# Minibinder substitutions against a Variovorax response regulator

The target is a response regulator from an unclassified Variovorax, possibly a single domain of it.

Target sequence: MNRATFVVEDIQVIRDELMPSMVELANARLVGFADNEADAVDWFHDHANVWDDAVIDLFYPHGTGLGVLAALVGRSFDQRAIVLTNYCTESMRARCSALGADAIFDKSTQLDGFFAYLRRTVR

Starting binder: MAFRFSSASGGKALLAALFRFIREYEEASPEERERVREEAREMAREEPRFGRLVEAYFEQRRR

Predicted complex (target, then binder):
């Protein structure tokens, strides 16, 4: 069963390559995207039970991805908050984990792991 | 300059290369950014699809 997937990523060329790759390589069902924190938070507030995976970049220099993670606290057990970012320092991993992220992946070094995790249909 | 795409999926390899380029470019000093762009142009000669992604990235940054 294809997992309903929402993407938070502000760079269009990245969305245009990443989102089709998520469909092809991870069998994701794309339900939408947001290119900023406010629109992402609004979407999640309005669509509490229509998504299975949230794929979230951490926005620089505004740090807006952490705000999206915070908005997902209290989500259903079957909903995954997945961080995919180039700012995957040890400190950032700890911050994302403290905010309840289910996984964090470095875009430049862990892309295979990201697709493998996303492809899993059971937590 | 021996960068090669090694993924079984062509689309994933291009995305990985784009992510590495963006990381290097954004972390680079202004002087180093010219060199990072030159490396990207060398890669684009071997893989024109990569060159188009880099161009699209810069076009969006102008918006």
């Amino acid at each position: 069963m294809n997992r309903a997937t929402f993407v938070v990523e502000d760079i269009q060329v990245i969305r245009d390559e990443l989102m089709p790759s998520m469909v092809e390589l991870a069998n994701a069902r794309l339900v939408g995207f947001a290119d900023n924190e406010a629109d992402a938070v609004d979407w999640f507030h309005d669509h509490a039970n229509v998504w299975d995976d949230a794929v979230i970049d951490l926005f620089y220099p505004h740090g807006t991805g952490l705000g999206v993670l915070a908005a997902l606290v209290g989500r259903s057990f079957d909903q995954r908050a997945i961080v995919l970012t180039n700012y995957c320092t040890e400190s950032m991993r700890a911050r994302c984990s403290a905010l309840g992220a289910d996984a964090i992946f470095d875009k430049s070094t862990q892309l295979d792991g990201f697709f493998a995790y996303l492809r899993r249909t059971v937590r | 300059m021996a960068f090669r795409f090694s993924s079984a999926s062509g689309g994933k390899a291009l995305l990985a290369a784009l992510f590495r380029f963006i990381r290097e470019y954004e972390e680079a000093s202004p002087e180093e950014r010219e060199r990072v762009r030159e490396e990207a142009r060398e890669m684009a000669r071997e893989e024109p699809r990569f060159g188009r992604l880099v161009e699209a990235y810069f076009e969006q940054r102008r918006r």

All structures and binding outcomes here are computed predictions, with no experiment behind them.

## 1. Ala8→Pro and Arg62→Gly

Following Ala8→Pro in binder helix 1 and Arg62→Gly in helix 3, the complex is predicted to be more stable. Neither position holds a lasting contact with the target before or after, so contacts do not explain the gain. This mutant becomes the parent sequence.

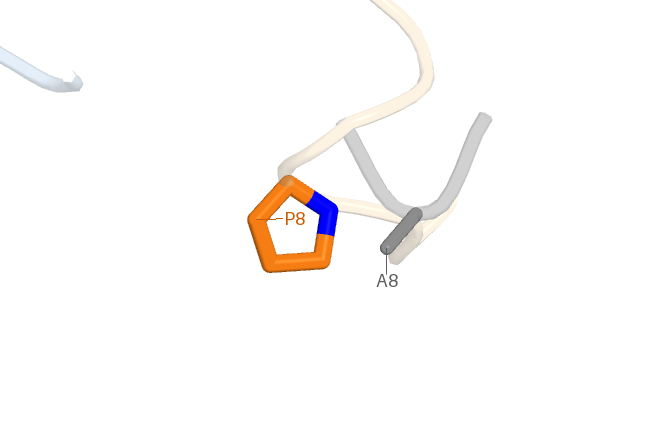
Ala8→Pro, with the old side chain gray and the new one orange; target residues, blue in close-ups, are too distant to appear. Only one of the repeated predictions is pictured each time, with dashes for its possible hydrogen bonds; a bond that most other predictions lack is treated as absent in the text.

## 2. Leu18→Phe and Phe19→Leu

Against the target, Leu18→Phe with Phe19→Leu in helix 1 makes for a worse predicted binder. Position 18 still rests against target Val13, and position 19 against target Ile14, Lys107 and Leu111. The unchanged partners leave the loss unexplained, and the parent sequence stays.

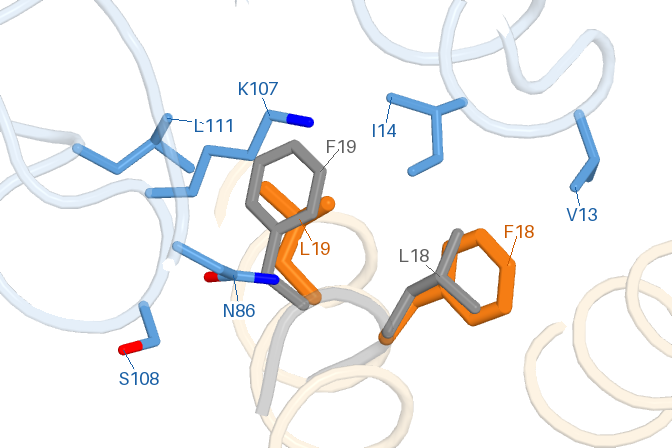
Leu18→Phe and Phe19→Leu beside target Val13, Ile14, Lys107 and Leu111.

## 3. Ala56→Asp and Tyr57→His

Consider Ala56→Asp and Tyr57→His in helix 3. Relative to the parent sequence, predicted affinity is lowered. Asp56 only grazes target Val13, where alanine fits closely, and His57 loses tyrosine's contact with target Ile11. These hydrophobic partners probably suit the more polar replacements poorly, and both substitutions are dropped.

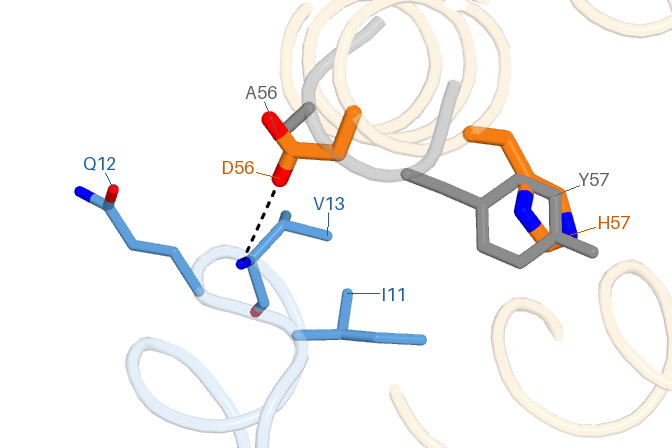
Ala56→Asp and Tyr57→His near target Ile11, Gln12 and Val13.

## 4. Lys12→Arg and Arg23→Ile

Following Lys12→Arg and Arg23→Ile in helix 1, the modelled complex is far less stable. In the parent sequence, Lys12 lies against target Leu25 and Phe115 and pairs with Asp112, while Arg23 pairs with target Asp106 and hydrogen-bonds to the Asn86 backbone. The mutant cannot be placed reliably and is discarded. Isoleucine's inability to form a salt bridge may matter, though neither substitution is tested alone.

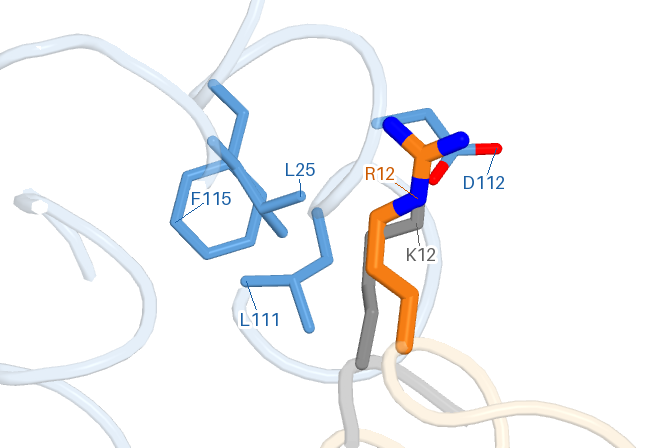
Lys12→Arg with target Leu25, Asp112 and Phe115.

## 5. Leu15→Tyr and Gln60→Arg

Leu15→Tyr with Gln60→Arg makes for a much worse predicted binder, with no dependable binding position. In the parent sequence, which stays, Leu15 in helix 1 nestles against target Glu17, Leu18 and Leu111, and Gln60 in helix 3 hydrogen-bonds to the backbone of target Asp10 and Gln12. Tyrosine may crowd the first site, or arginine may suit the second poorly.

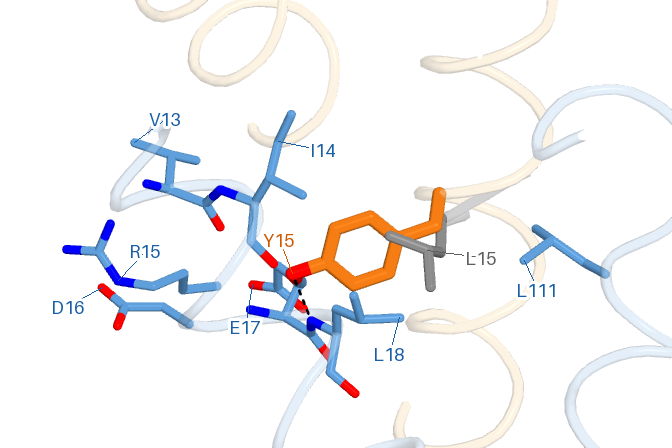
Leu15→Tyr among target Ile14, Glu17, Leu18 and Leu111.

## 6. Gly11→Arg and Arg61→Leu

Consider Gly11→Arg in helix 1 and Arg61→Leu in helix 3. Predicted affinity rises. Neither old residue has a steady target partner, but Arg11 forms salt bridges with target Glu17 and Glu24 and lies along Pro20 and Ser21, while Leu61 just brushes target Ile11. A long, positive side chain reaching an acidic patch is a plausible explanation, though its effect is not isolated. Both substitutions carry forward.

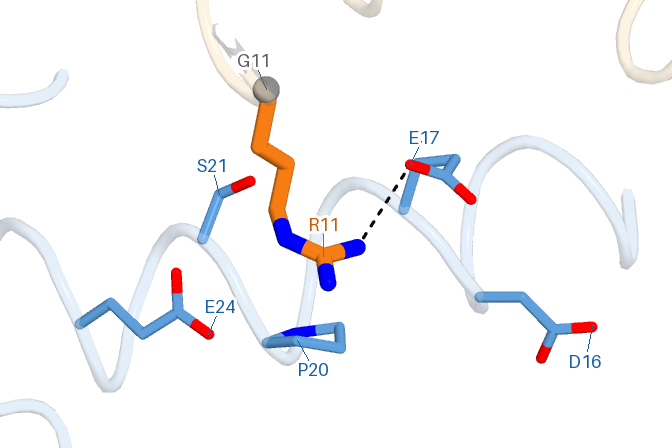
Gly11→Arg with target Glu17, Pro20, Ser21 and Glu24.

## 7. Lys12→Met and Phe19→Tyr

After Lys12→Met and Phe19→Tyr, the complex is predicted to be much less stable. Met12 still meets target Leu25 and Phe115 but cannot keep the salt bridge to Asp112. Tyr19 retains phenylalanine's partners, possibly burying its hydroxyl unfavorably. Binder Gln60 also loses its hydrogen bond to target Asp10. Neither substitution is kept.

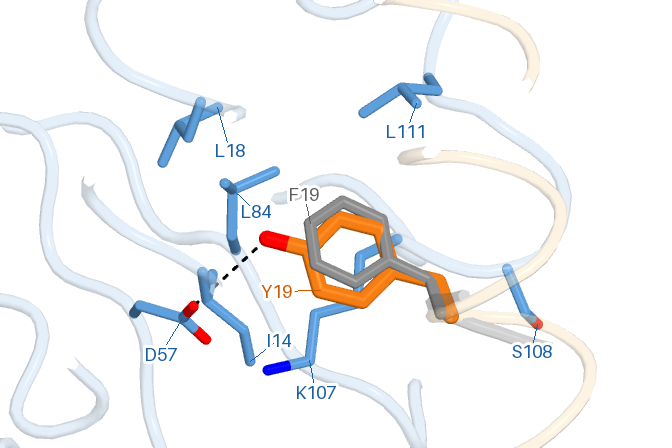
Phe19→Tyr among target Ile14, Lys107 and Leu111.

## 8. Arg11→Gln and Leu15→His

Against the target, Arg11→Gln with Leu15→His yields a far weaker predicted binder. Gln11 gives up the salt bridges, and His15 hydrogen-bonds to target Glu17 but leaves Leu18 and Leu111. Helix 3 loses some contacts too. The new polar bond apparently cannot replace charge pairing and hydrophobic packing, and the parent sequence stands.

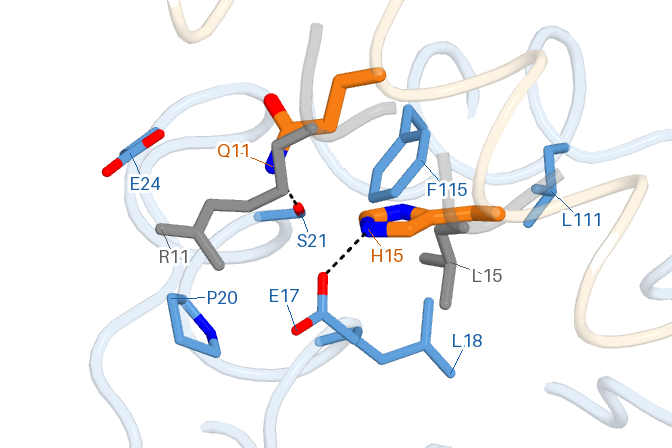
Arg11→Gln and Leu15→His with target Glu17, Leu18, Glu24 and Leu111.

## 9. Arg11→Tyr and Phe19→Arg

Consider Arg11→Tyr and Phe19→Arg. Expected affinity falls sharply, and the mutant has no trustworthy placement. Tyrosine lacks the charge that pairs with target Glu17 and Glu24, while arginine would bring charge beside target Ile14, Lys107 and Leu111. Either could be costly, and both are dropped.

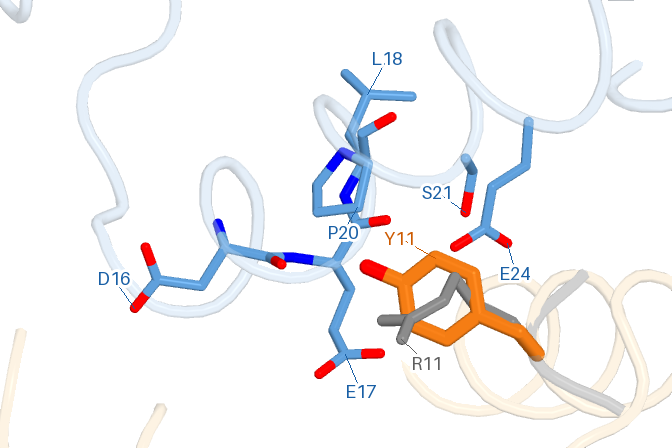
Arg11→Tyr overlaid on the parent complex, near target Glu17, Ser21 and Glu24.

## 10. Arg11→Phe and Leu15→Phe

Following Arg11→Phe and Leu15→Phe, the computed complex is far less stable and its geometry uncertain. Phe11 cannot form arginine's salt bridges, and Phe15, although hydrophobic, may be too bulky for leucine's place by target Leu18 and Leu111. The parent sequence is retained.

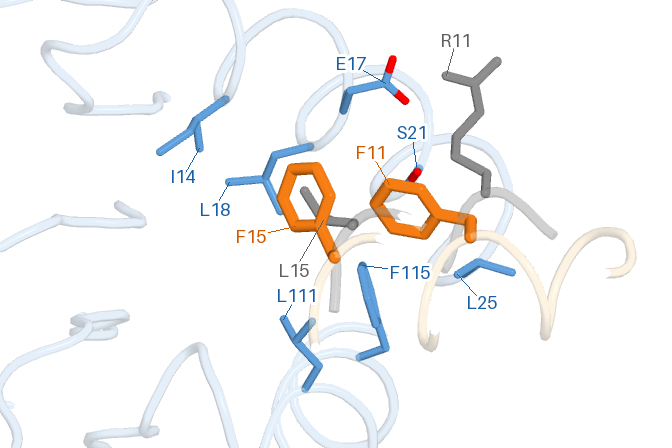
Arg11→Phe and Leu15→Phe with target Glu17, Leu18, Ser21 and Leu111.

## 11. Arg11→Leu and Leu53→His

Arg11→Leu with Leu53→His makes for a much worse predicted binder. Leu11 touches target Glu24 without any charge pairing. In helix 3, His53 keeps leucine's contacts with target Val13 and Glu17 and adds a hydrogen bond to Glu17, which binder Arg49 now pairs with too. These gains seemingly fail to offset losing Arg11 or making position 53 polar, and the mutant is set aside.

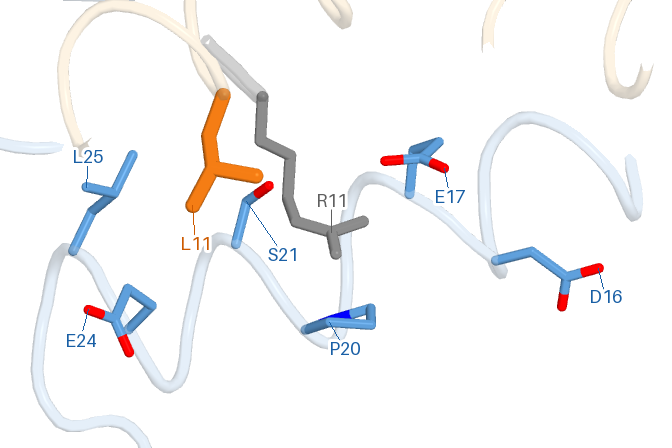
Arg11→Leu near target Glu17, Ser21 and Glu24.

## 12. Phe19→Arg and Glu26→Asn

Consider Phe19→Arg and Glu26→Asn in helix 1. Predicted affinity drops far below that of the parent sequence, which stays. There, Glu26 hydrogen-bonds to target Tyr87, whereas the mutant settles into no reliable arrangement. Both mutants carrying Arg19 behave this way, suggesting that the site by target Ile14 and Leu111 resists a positive charge.

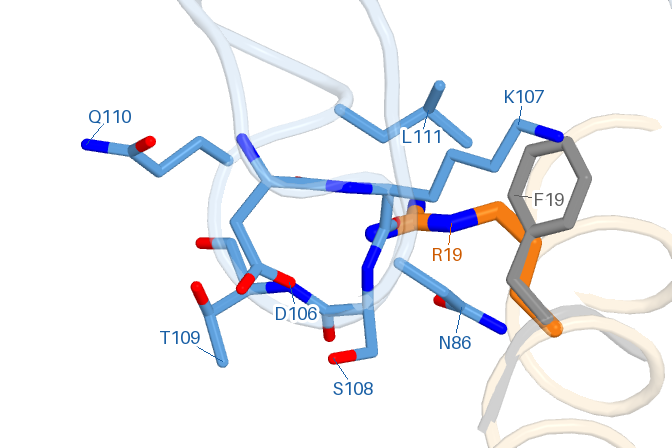
Phe19→Arg overlaid on the parent complex, near target Asn86, Lys107 and Leu111.

## 13. Phe19→Leu and Gln60→Glu

Following Phe19→Leu and Gln60→Glu, the modelled complex is more stable. Leu19 keeps phenylalanine's packing partners, though not its backbone hydrogen bond to target Asn86. Glu60 bonds to the backbone of target Gln12 and Val13 instead of Asp10 and Gln12. A target helix begins here, and its exposed amide groups should welcome a carboxylate. Elsewhere, binder Leu15 gains target Phe115, and Arg11 loses its bridge to target Glu17. Both substitutions carry forward.

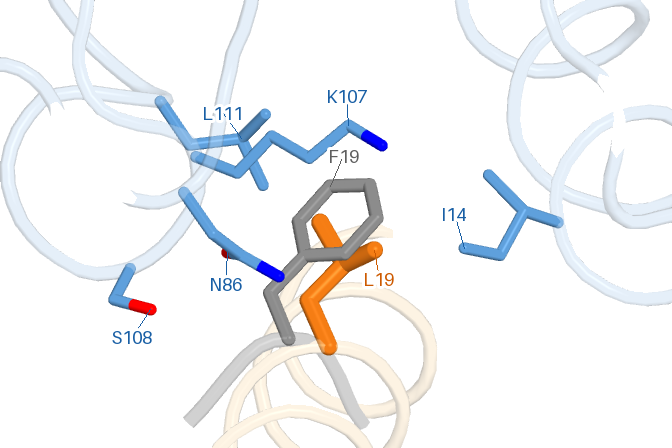
Phe19→Leu with target Ile14, Asn86, Lys107 and Leu111.

## 14. Arg23→Lys and Glu27→His

Against the target, Arg23→Lys with Glu27→His in helix 1 leaves predicted binding about unchanged. Lys23 reproduces arginine's contacts with target Asn86, Asp106 and Ser108, suggesting that either positive side chain serves. His27 newly reaches target Tyr87 without evident benefit. The parent sequence stays.

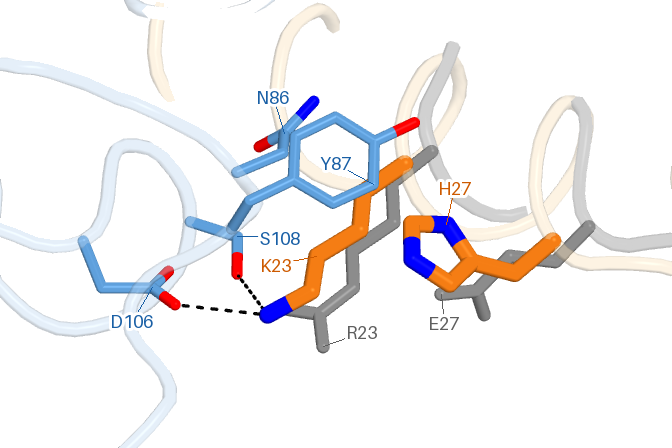
Arg23→Lys and Glu27→His with target Asn86, Tyr87, Asp106 and Ser108.

## 15. Pro8→Ser and Glu60→Phe

Consider Pro8→Ser and Glu60→Phe. Predicted affinity is neither clearly raised nor lowered. Ser8 loses proline's faint contact with target Glu24 and Leu25. Phe60 gives up the backbone hydrogen bonds and lies against target Asp10 and Ile11, while binder Arg11 regains target Glu17. These changes may cancel out, and the mutant is not adopted.

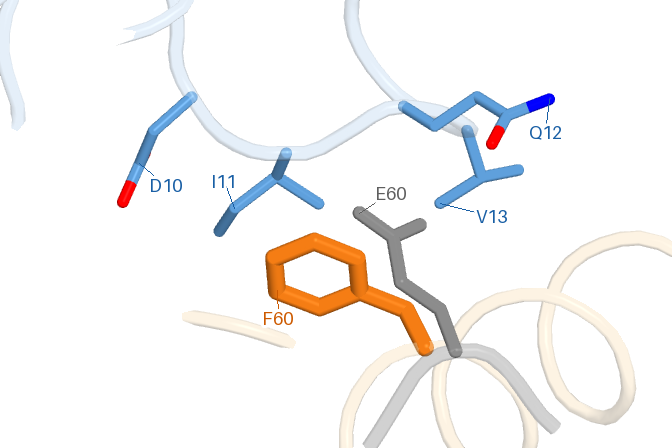
Glu60→Phe beside target Asp10, Ile11, Gln12 and Val13.

## 16. Leu19→Phe and Glu27→Asp

After Leu19→Phe and Glu27→Asp, the predicted complex is about equally stable. Position 19 keeps the same partners, and position 27 stays clear of the target. Leucine and phenylalanine thus look interchangeable, which hints that Phe18 drives the loss in mutant 2 and Glu60 the gain in mutant 13. The parent sequence is unchanged.

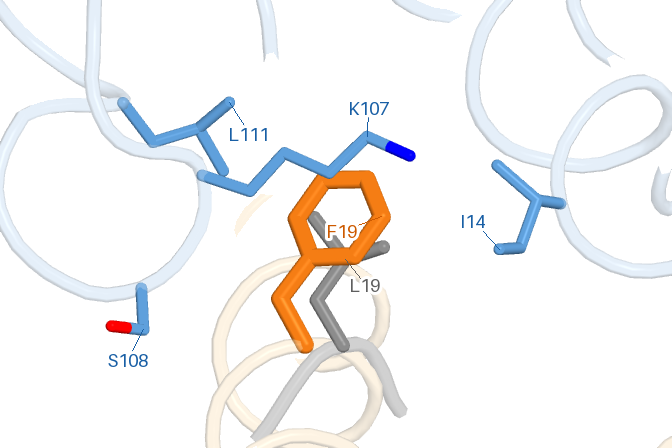
Leu19→Phe among target Ile14, Lys107 and Leu111.

## 17. Ala16→Leu and Glu26→Gln

Ala16→Leu with Glu26→Gln in helix 1 makes for a better predicted binder. Alanine scarcely reaches target Leu111, whereas Leu16 sits against both it and Ser108, probably extending the hydrophobic contact. Position 26 stays marginal. Binder Arg20 also gains a hydrogen bond to the target Ser108 backbone, and binder Ile22 meets target Ile11. Both substitutions are kept, with their separate effects unknown.

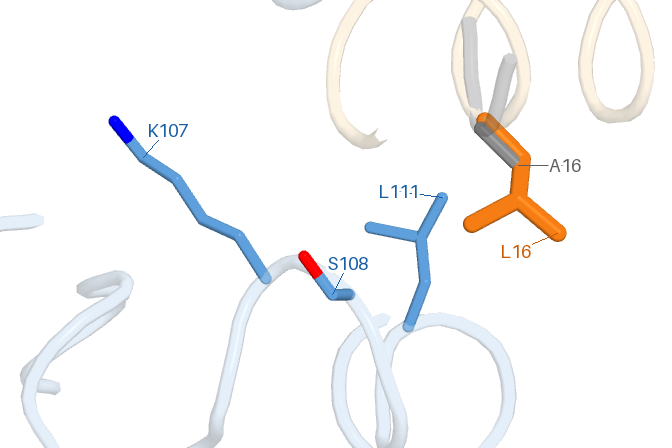
Ala16→Leu beside target Lys107, Ser108 and Leu111.

## What the predictions favor

Mutant 17 is the best overall, with a confidently modelled interface and far better predicted binding than the start. It carries Ala8→Pro, Gly11→Arg, Ala16→Leu, Phe19→Leu, Glu26→Gln, Gln60→Glu, Arg61→Leu and Arg62→Gly.

Final binder: MAFRFSSPSGRKALLLALLRFIREYQEASPEERERVREEAREMAREEPRFGRLVEAYFEELGR

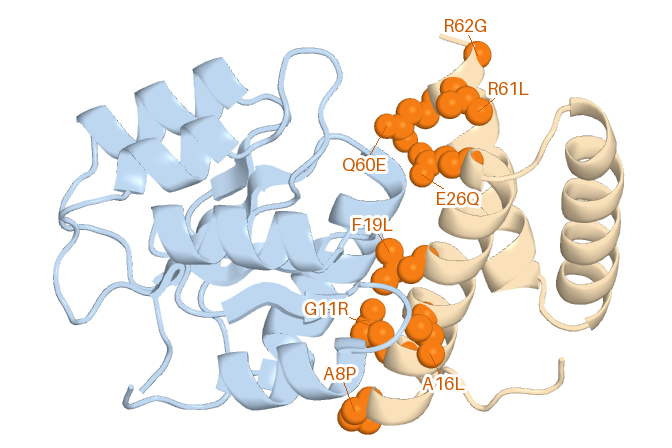
The final complex, with the target pale blue, the binder pale orange and side chains that differ from the start as orange spheres.

The predictions favor a hydrophobic center on binder helix 1, with leucine at 15 and 16 and leucine or phenylalanine at 19, covering target Ile14, Leu18 and Leu111. Positive side chains flank it: Arg11 for target Glu24, Lys12 for target Asp112, and arginine or lysine at 23 for target Asp106. On helix 3, Leu53, Ala56 and Tyr57 cover target Ile11 and Val13, while Glu60 accepts backbone hydrogen bonds, although phenylalanine there appears tolerated.

Since substitutions come in pairs, what to avoid is inferred. The predictions disfavor removing the flanking positive charges, placing rings at 15 or 18, putting arginine or tyrosine at 19, and making the contact face at 53, 56 and 57 more polar.